The target is a transposase family protein from Eubacteriales, possibly a single domain of it.

Target sequence: MFNFLEMFEKSLGLKEPWKVTKAQFIEENRSVHVYVEADKNAEYPCPECNKMCKRYDYEDKERTWRHADVMLYPCFVHCMMPTVKCEEHGINVTDAPWESINPLP

Starting nanobody, numbered sequentially along the chain: QVQLVESGGGLVQAGGSLRLSCAASGADSNPYLRTWFRQAPGKEREFVAAVFRSGSNPTYLPSVKGRFTISRDNAKNTVYLQMSSLKPEDTAVYYCGGITSDDDDSSVLYFYWGQGTQVTVSS

Modelled complex:
Amino acid sequence: MFNFLEMFEKSLGLKEPWKVTKAQFIEENRSVHVYVEADKNAEYPCPECNKMCKRYDYEDKERTWRHADVMLYPCFVHCMMPTVKCEEHGINVTDAPWESINPLP
Amino acid sequence: QVQLVESGGGLVQAGGSLRLSCAASGADSNPYLRTWFRQAPGKEREFVAAVFRSGSNPTYLPSVKGRFTISRDNAKNTVYLQMSSLKPEDTAVYYCGGITSDDDDSSVLYFYWGQGTQVTVSS
Repeated sequence: MFNFLEMFEKSLGLKEPWKVTKAQFIEENRSVHVYVEADKNAEYPCPECNKMCKRYDYEDKERTWRHADVMLYPCFVHCMMPTVKCEEHGINVTDAPWESINPLP
Repeated sequence: QVQLVESGGGLVQAGGSLRLSCAASGADSNPYLRTWFRQAPGKEREFVAAVFRSGSNPTYLPSVKGRFTISRDNAKNTVYLQMSSLKPEDTAVYYCGGITSDDDDSSVLYFYWGQGTQVTVSS
């Protein structure tokens, strides 16, 4: 027996402050949905300059990414992305760490 | 806790058939996904088949689709793998599994494995 959420975290290359909080296998769609959260109290790099910034807010809508299949089920990653306020570059959405590990097909 | 026990493995000639069974026991006896995996010597464990609680729309490894059939009997908490047209490359230890949650919102998700049953297909 093992915690399936920890397996997703490793597969997505997640490190603090990112974690998988939920995963669902959906019979109707024959799909797997993985939900990632970014810690509200953490700092994130500015996407323009990589300076570590405090979280300003989150995006209004959840984003969805297509990930590699899990047990041949289509896998989708969901996250409310944090925004940062960089002194030099203003308010921007942070980059998702899993995009650099799992490029789009 | 869920306990999984596989049975039905053995030695069979190529082209033959076997039926694997996997009984589940324990307090959470109706996992929403039941699975079969296999592992041949020197290879990584690979997914074979899965079926949801409803029993409809199972998923199969492409190389076994049309030859293997997964089914479940929820009243007996048992999942089956009917294997036909067996090939030497199907030789492996077959593991059954299940995915269950201790809570309603899937924030805790467990995967269980049985001990495995050996299937050997001779040419």

All structures and effects described here come from computation, and none has been measured in an experiment.

The first mutant carries p.Phe52Ser in the nanobody's CDR2, where the phenylalanine rests against the target's Phe25, Ile26, Glu27 and Tyr73. The modelled interface deteriorates, and no reliable binding pose emerges. A small, polar serine probably cannot cover the surface that the ring did, so the parent sequence stays.

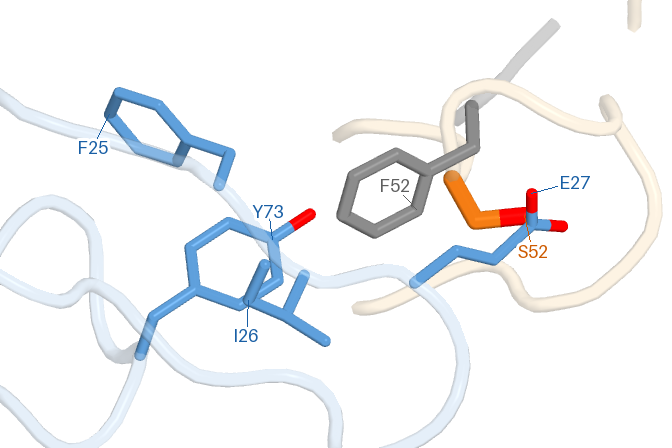
Position 52 with p.Phe52Ser laid onto the parent's pose, the old side chain in gray, the new in orange, and the target's Phe25, Ile26, Glu27 and Tyr73 in blue. These views use one predicted model apiece and draw its polar contacts as dashes; some don't hold up in repeat predictions, and the text doesn't count them.

In CDR1, p.Tyr32Phe removes the hydroxyl from a ring that lies against the target's Phe25. The modelled interface is essentially unchanged. Phenylalanine makes the same contact, suggesting that the hydroxyl adds little, and the parent keeps its tyrosine.

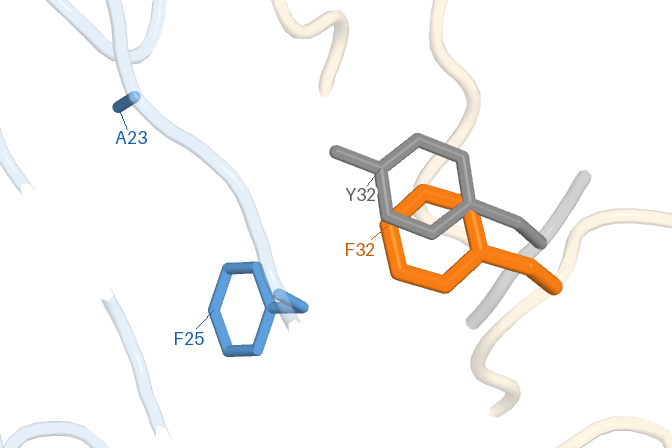
The p.Tyr32Phe mutation beside target residues Ala23 and Phe25.

Next, p.Asn57Tyr in CDR2 is paired with p.Ser106Gly in CDR3. Asn57 touches the target's Arg30 and forms a backbone hydrogen bond with it, while Ser106 only grazes the target strand from Thr21 to Gln24. The modelled interface improves, and this mutant becomes the parent sequence.

Tyr57 lies against the target's Glu27 and Arg30 and makes a backbone hydrogen bond to Tyr73, and Gly106 bonds backbone to backbone with Ala23. Nearby, the nanobody's Thr35 and Ala50 reach the target's Met71, and Ala50 gains a backbone bond to Tyr73 as Thr59 loses its hydrogen bond there. A broad ring and a more flexible loop could both help, but their shares cannot be separated.

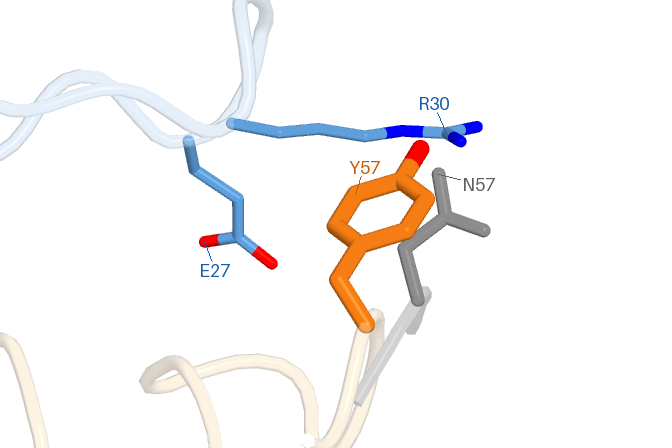
The p.Asn57Tyr mutation with the target's Glu27 and Arg30.

Leu109 in CDR3 contacts the target's Phe4 and Leu5 and pairs its backbone with Phe4. With p.Leu109Ile, the modelled interface holds steady. Isoleucine preserves both interactions with Phe4 and trades Leu5 for Ala23, apparently an even exchange. Leucine stays.

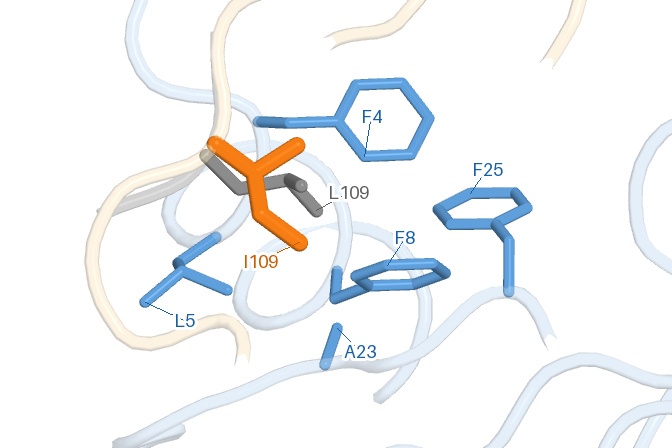
The p.Leu109Ile mutation among target residues Phe4, Leu5, Ala23 and Phe25.

The mutation p.Asp104Asn neutralizes a CDR3 residue that just brushes the target's Gln24. It makes no appreciable difference to the modelled interface and is not kept. Asn104 has no persistent target contact, so this charge seems peripheral.

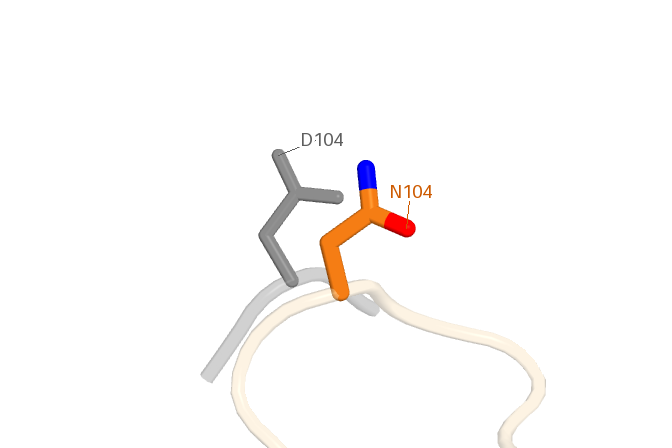
The p.Asp104Asn mutation, with no target residue near enough to draw.

Two CDR2 mutations come together in p.Ala50Leu and p.Phe52Arg. Ala50 sits against the target's Met71 and Tyr73, and Phe52 spans Phe25, Ile26, Glu27, Arg30 and Tyr73. The modelled interface deteriorates sharply, leaving no credible pose, and the pair is dropped. Leucine may crowd a tight space, arginine may bury a charge against aromatic rings, or both.

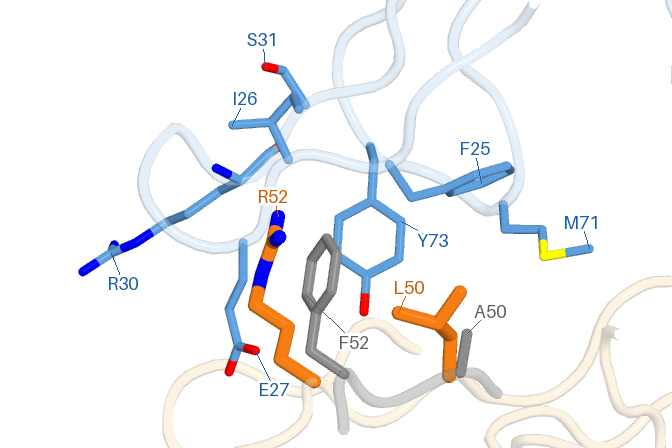
The p.Ala50Leu and p.Phe52Arg mutations laid onto the parent's pose, near the target's Phe25, Glu27, Arg30, Met71 and Tyr73.

Another mutant combines p.Leu33Arg in CDR1 with p.Gly106Asn in CDR3. The leucine touches the target's Phe25 and Tyr73, and the glycine supplies the backbone bond to Ala23. Here the modelled interface deteriorates severely, with no dependable placement of the nanobody. A charge in a hydrophobic site is a plausible cause, though asparagine could also disturb the loop. Neither is retained.

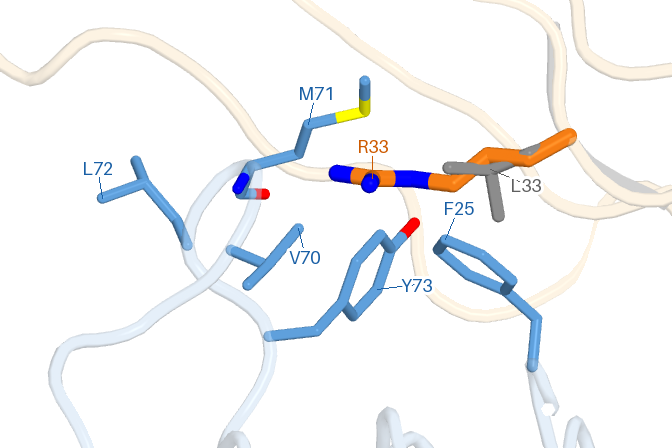
The p.Leu33Arg mutation laid onto the parent's pose, near target residues Phe25, Met71, Leu72 and Tyr73.

With p.Ser54Lys and p.Phe111Trp, both CDR2 and CDR3 change. Ser54 hydrogen-bonds to the target's Glu27, while Phe111 contacts Phe2 and Phe4 and pairs its backbone with Phe2. The modelled interface stays about level, so the parent stands. Lys54 keeps a link to Glu27 through a backbone bond and packing. Trp111 retains the backbone pairing and covers the target's Phe4, Met7 and Met71, so both sites appear to have room for larger residues.

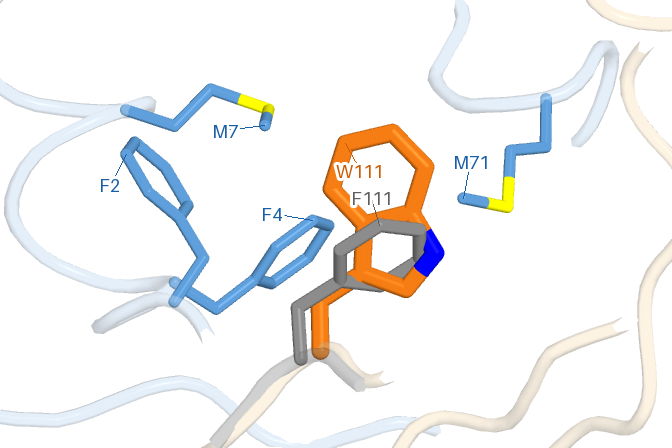
The p.Phe111Trp mutation with the target's Phe2, Phe4, Met7 and Met71.

At the end of CDR1, p.Thr35Val replaces a threonine that touches the target's Met71. The modelled interface is much the same. Valine has a similar shape and keeps the contact, implying that the hydroxyl is dispensable. Threonine remains in the parent.

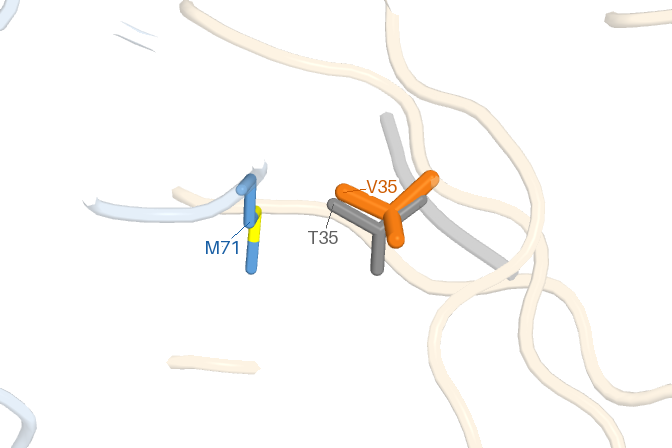
The p.Thr35Val mutation next to the target's Met71.

The pair p.Tyr57Phe and p.Asp105Ser alters the ring lying on the target's Glu27 and Arg30 and a CDR3 residue with a backbone bond to Gln24. No clear change shows in the modelled interface, and the parent is retained. Both replacements reproduce the earlier contacts, so the tyrosine's hydroxyl and the aspartate's charge seem to matter little.

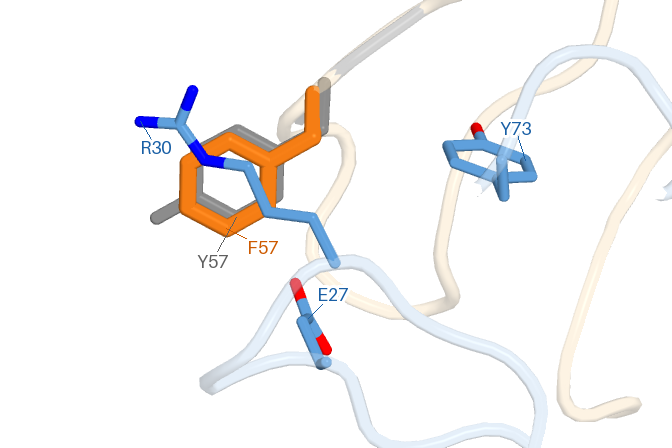
The p.Tyr57Phe mutation with target residues Glu27, Arg30 and Tyr73.

On its own, p.Phe52Trp enlarges the CDR2 ring that meets the target's Phe25, Ile26, Glu27, Arg30 and Tyr73. The modelled interface improves, and Trp52 joins the parent sequence. Tryptophan keeps all those neighbors and adds a hydrogen bond to Tyr73, while the nanobody's Leu109 now reaches the target's Phe25. The indole probably fills the site more completely, and it offers a hydrogen-bond donor that phenylalanine lacks.

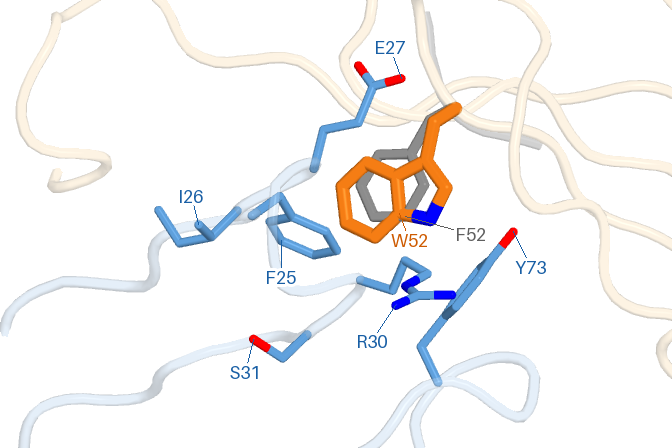
The p.Phe52Trp mutation among the target's Phe25, Ile26, Glu27, Arg30 and Tyr73.

Next come p.Tyr57Leu and p.Asp105His. Tyr57 covers the target's Glu27 and Arg30, whereas Asp105 now only skims Lys22, Ala23 and Gln24. The modelled interface deteriorates, and both are discarded. Leu57 keeps Arg30 and the backbone bond to Tyr73 but loses Glu27, and His105 remains marginal. Since phenylalanine was tolerated at 57, the missing ring is the likelier cause, though histidine may contribute.

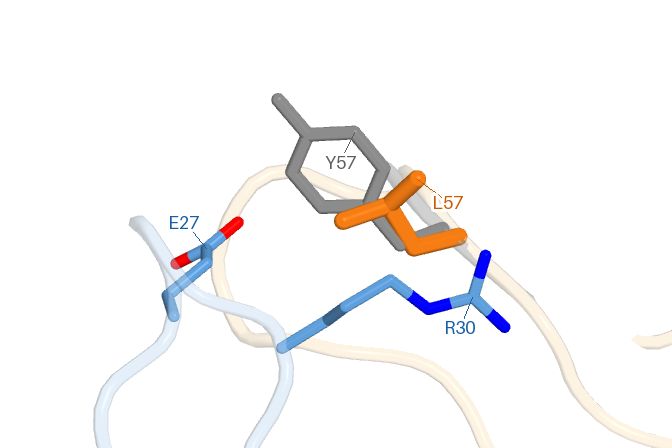
The p.Tyr57Leu mutation beside the target's Glu27 and Arg30.

In the mutant with p.Ala50Gly and p.Ser107Tyr, one site is the CDR2 alanine against the target's Met71 and Tyr73, and the other a CDR3 serine at the fringe of Leu5, Thr21 and Lys22. The modelled interface deteriorates markedly, so the parent stays.

Tyr107 gains contacts with the target's Lys22 and Gln24 and a backbone bond to Ala23, but Gly50 hardly reaches Tyr73. The nanobody's Tyr32, Thr35 and Tyr57 also lose interactions, with Phe25, Met71 and Tyr73 respectively. Removing the alanine's methyl group may loosen the center more than new contacts at the edge can repay.

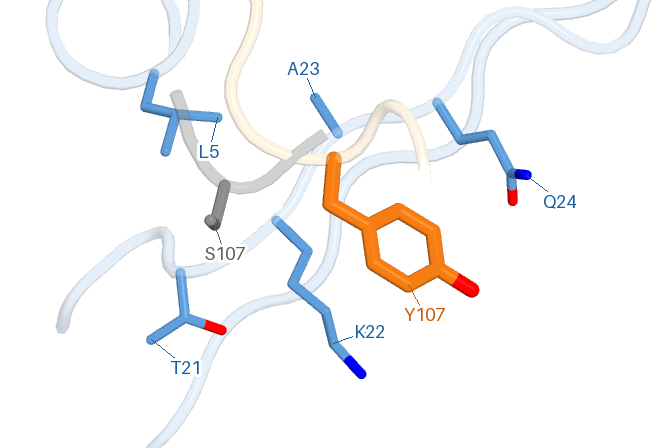
The p.Ser107Tyr mutation with target residues Leu5, Thr21, Lys22, Ala23 and Gln24.

The same fringe mutation, p.Ser107Tyr, is then combined with p.Tyr32Leu, which replaces a ring resting on the target's Phe25. The modelled interface is about as good as before, and the parent is unchanged. Tyr107 leans on the target's Lys22, while Leu32 makes only faint contact with Phe25. Small gains and losses may cancel, but Tyr107 is evidently tolerable in this setting, which shifts suspicion in the previous mutant toward Gly50.

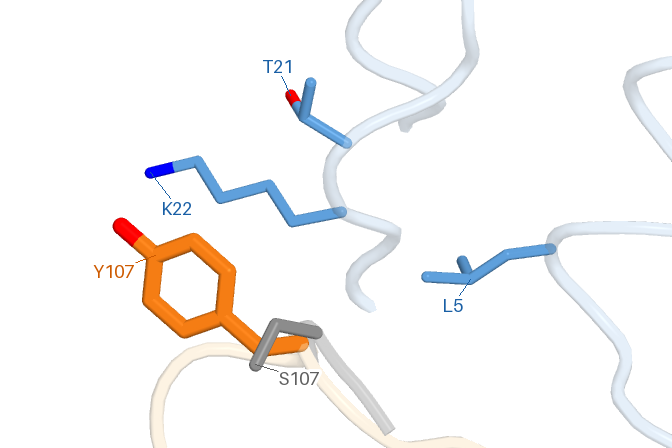
The p.Ser107Tyr mutation near the target's Leu5, Thr21 and Lys22.

The mutations p.Thr35Lys and p.Pro58Val affect the CDR1 threonine against the target's Met71 and a CDR2 proline in glancing contact with Tyr73. The modelled interface deteriorates greatly, and no convincing pose is found. Lysine may be a poor partner for the hydrophobic methionine, and losing proline may reshape the loop. Neither goes forward.

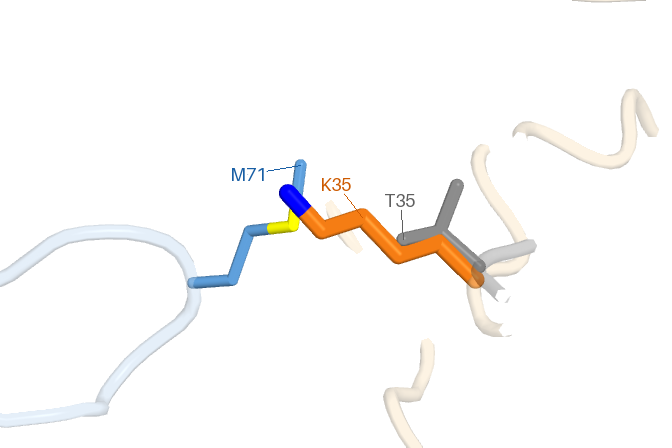
The p.Thr35Lys mutation laid onto the parent's pose, beside the target's Met71.

Now p.Trp52Phe accompanies p.Ser107Tyr. The tryptophan spans the target's Phe25 to Glu27, Arg30 and Tyr73, hydrogen-bonding to the last, while the serine is barely in contact. The modelled interface deteriorates, and the parent stands. Phe52 keeps the packing partners but lacks the hydrogen bond. Tyr107 bonds to the backbone of the target's Ala23, but Gly106 loses its own bond there. The result fits the advantage that tryptophan showed when introduced alone.

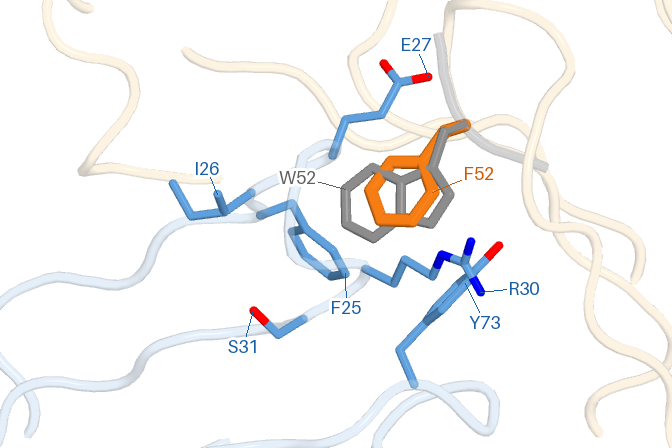
The p.Trp52Phe mutation among target residues Phe25, Ile26, Glu27, Arg30 and Tyr73.

Two neighbors of the target's Met71 change in p.Thr35Tyr and p.Phe111Met. Thr35 touches only that methionine, while Phe111 at this stage contacts both Met71 and Phe4 and pairs its backbone with Phe2. The modelled interface improves, making this the new parent sequence.

Tyr35 lies against Met71, and Met111 keeps the backbone bond while settling on the target's Phe4 and Met7. One reading is that a larger ring at 35 and a flexible chain at 111 share the space better, but the contacts alone do not explain the gain or assign it to either mutation.

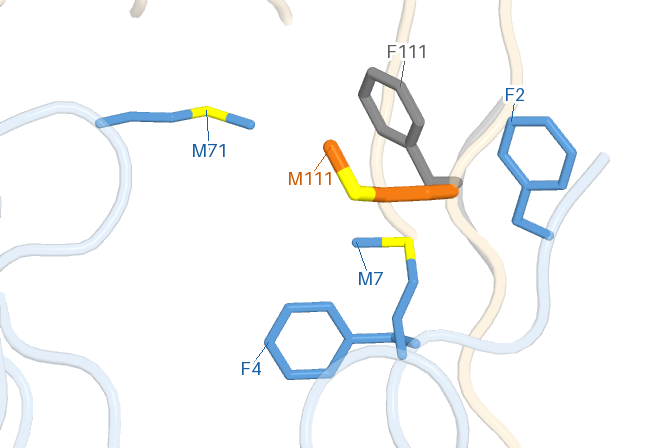
The p.Phe111Met mutation with the target's Phe2, Phe4, Met7 and Met71.

On this parent, p.Ala50Gly and p.Ser107Tyr are tried again, with Ala50 still against the target's Met71 and Tyr73 and Ser107 still at the margin. The modelled interface deteriorates steeply, and the pair is set aside. Gly50 keeps its backbone bond to Tyr73 but loses the packing on both residues, and Tyr107 rests on the target's Lys22. The bond apparently cannot stand in for the methyl group.

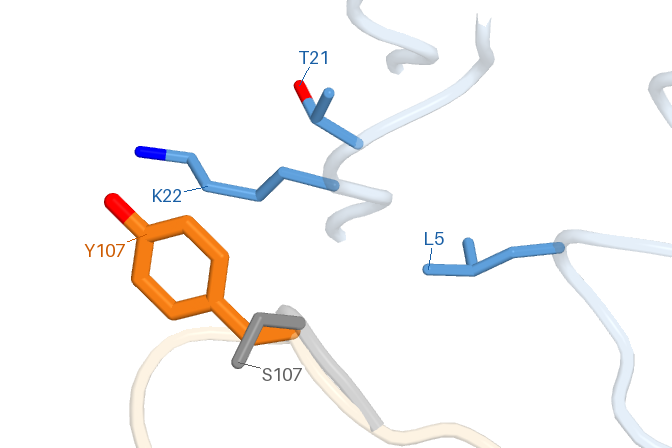
The p.Ser107Tyr mutation beside target residues Leu5, Thr21 and Lys22.

A further mutant pairs p.Tyr32Leu, at the contact with the target's Phe25, with p.Ala50Gly, at the contact with Met71 and Tyr73. The modelled interface deteriorates, so the parent is kept. Leu32 still meets Phe25, but Gly50 scarcely touches Tyr73, and the nanobody's Tyr57 and Thr59 lose hydrogen bonds to Tyr73 and Met71 respectively. Although Gly50 is never tested alone, every mutant containing it falls behind, which suggests that Ala50 helps seat CDR2.

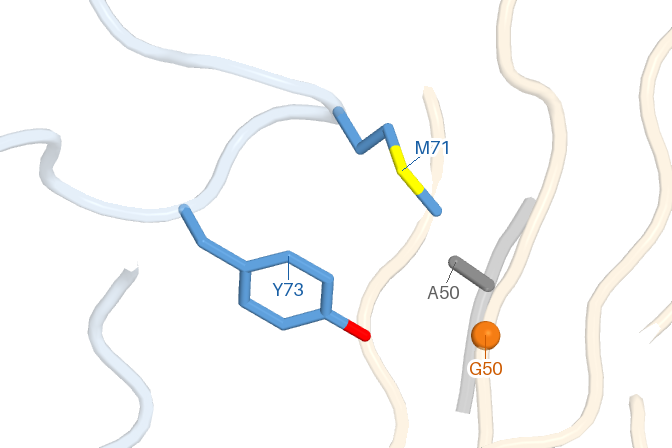
The p.Ala50Gly mutation with the target's Met71 and Tyr73.

The best design overall carries p.Thr35Tyr, p.Phe52Trp, p.Asn57Tyr, p.Ser106Gly and p.Phe111Met. Its modelled interface improves greatly on the starting one, though the prediction is only moderately confident.

Final sequence: QVQLVESGGGLVQAGGSLRLSCAASGADSNPYLRYWFRQAPGKEREFVAAVWRSGSYPTYLPSVKGRFTISRDNAKNTVYLQMSSLKPEDTAVYYCGGITSDDDDGSVLYMYWGQGTQVTVSS

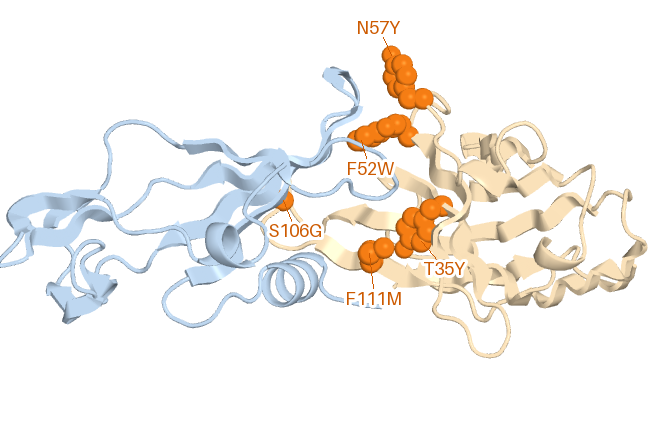
The whole final complex, with the target in pale blue, the nanobody in pale orange and the side chains that differ from the start as orange spheres.

Against this target, the predictions favor close hydrophobic and aromatic coverage of Phe25, Met71 and Tyr73. Nanobody position 52 does best with tryptophan, and position 57 appears to prefer an aromatic ring across the target's Glu27 and Arg30. Position 50 seems to need the small methyl group of alanine, with Leu33 and Tyr35 covering the same patch and framework residues Phe37 and Phe47 backing them up at the target's Met71.

In CDR3, the favored arrangement pairs the backbones of Gly106, Leu109 and Met111 with the target's Ala23, Phe4 and Phe2, with hydrophobic side chains at 109 and 111 covering Phe4. Nanobody positions 32, 54, 104, 105 and 107 look more forgiving, though the replacements tried there bring no clear gain. The predictions argue against serine at 52 and, from paired mutations only, against glycine or leucine at 50, leucine at 57, and positive charges at 33, 35 or 52.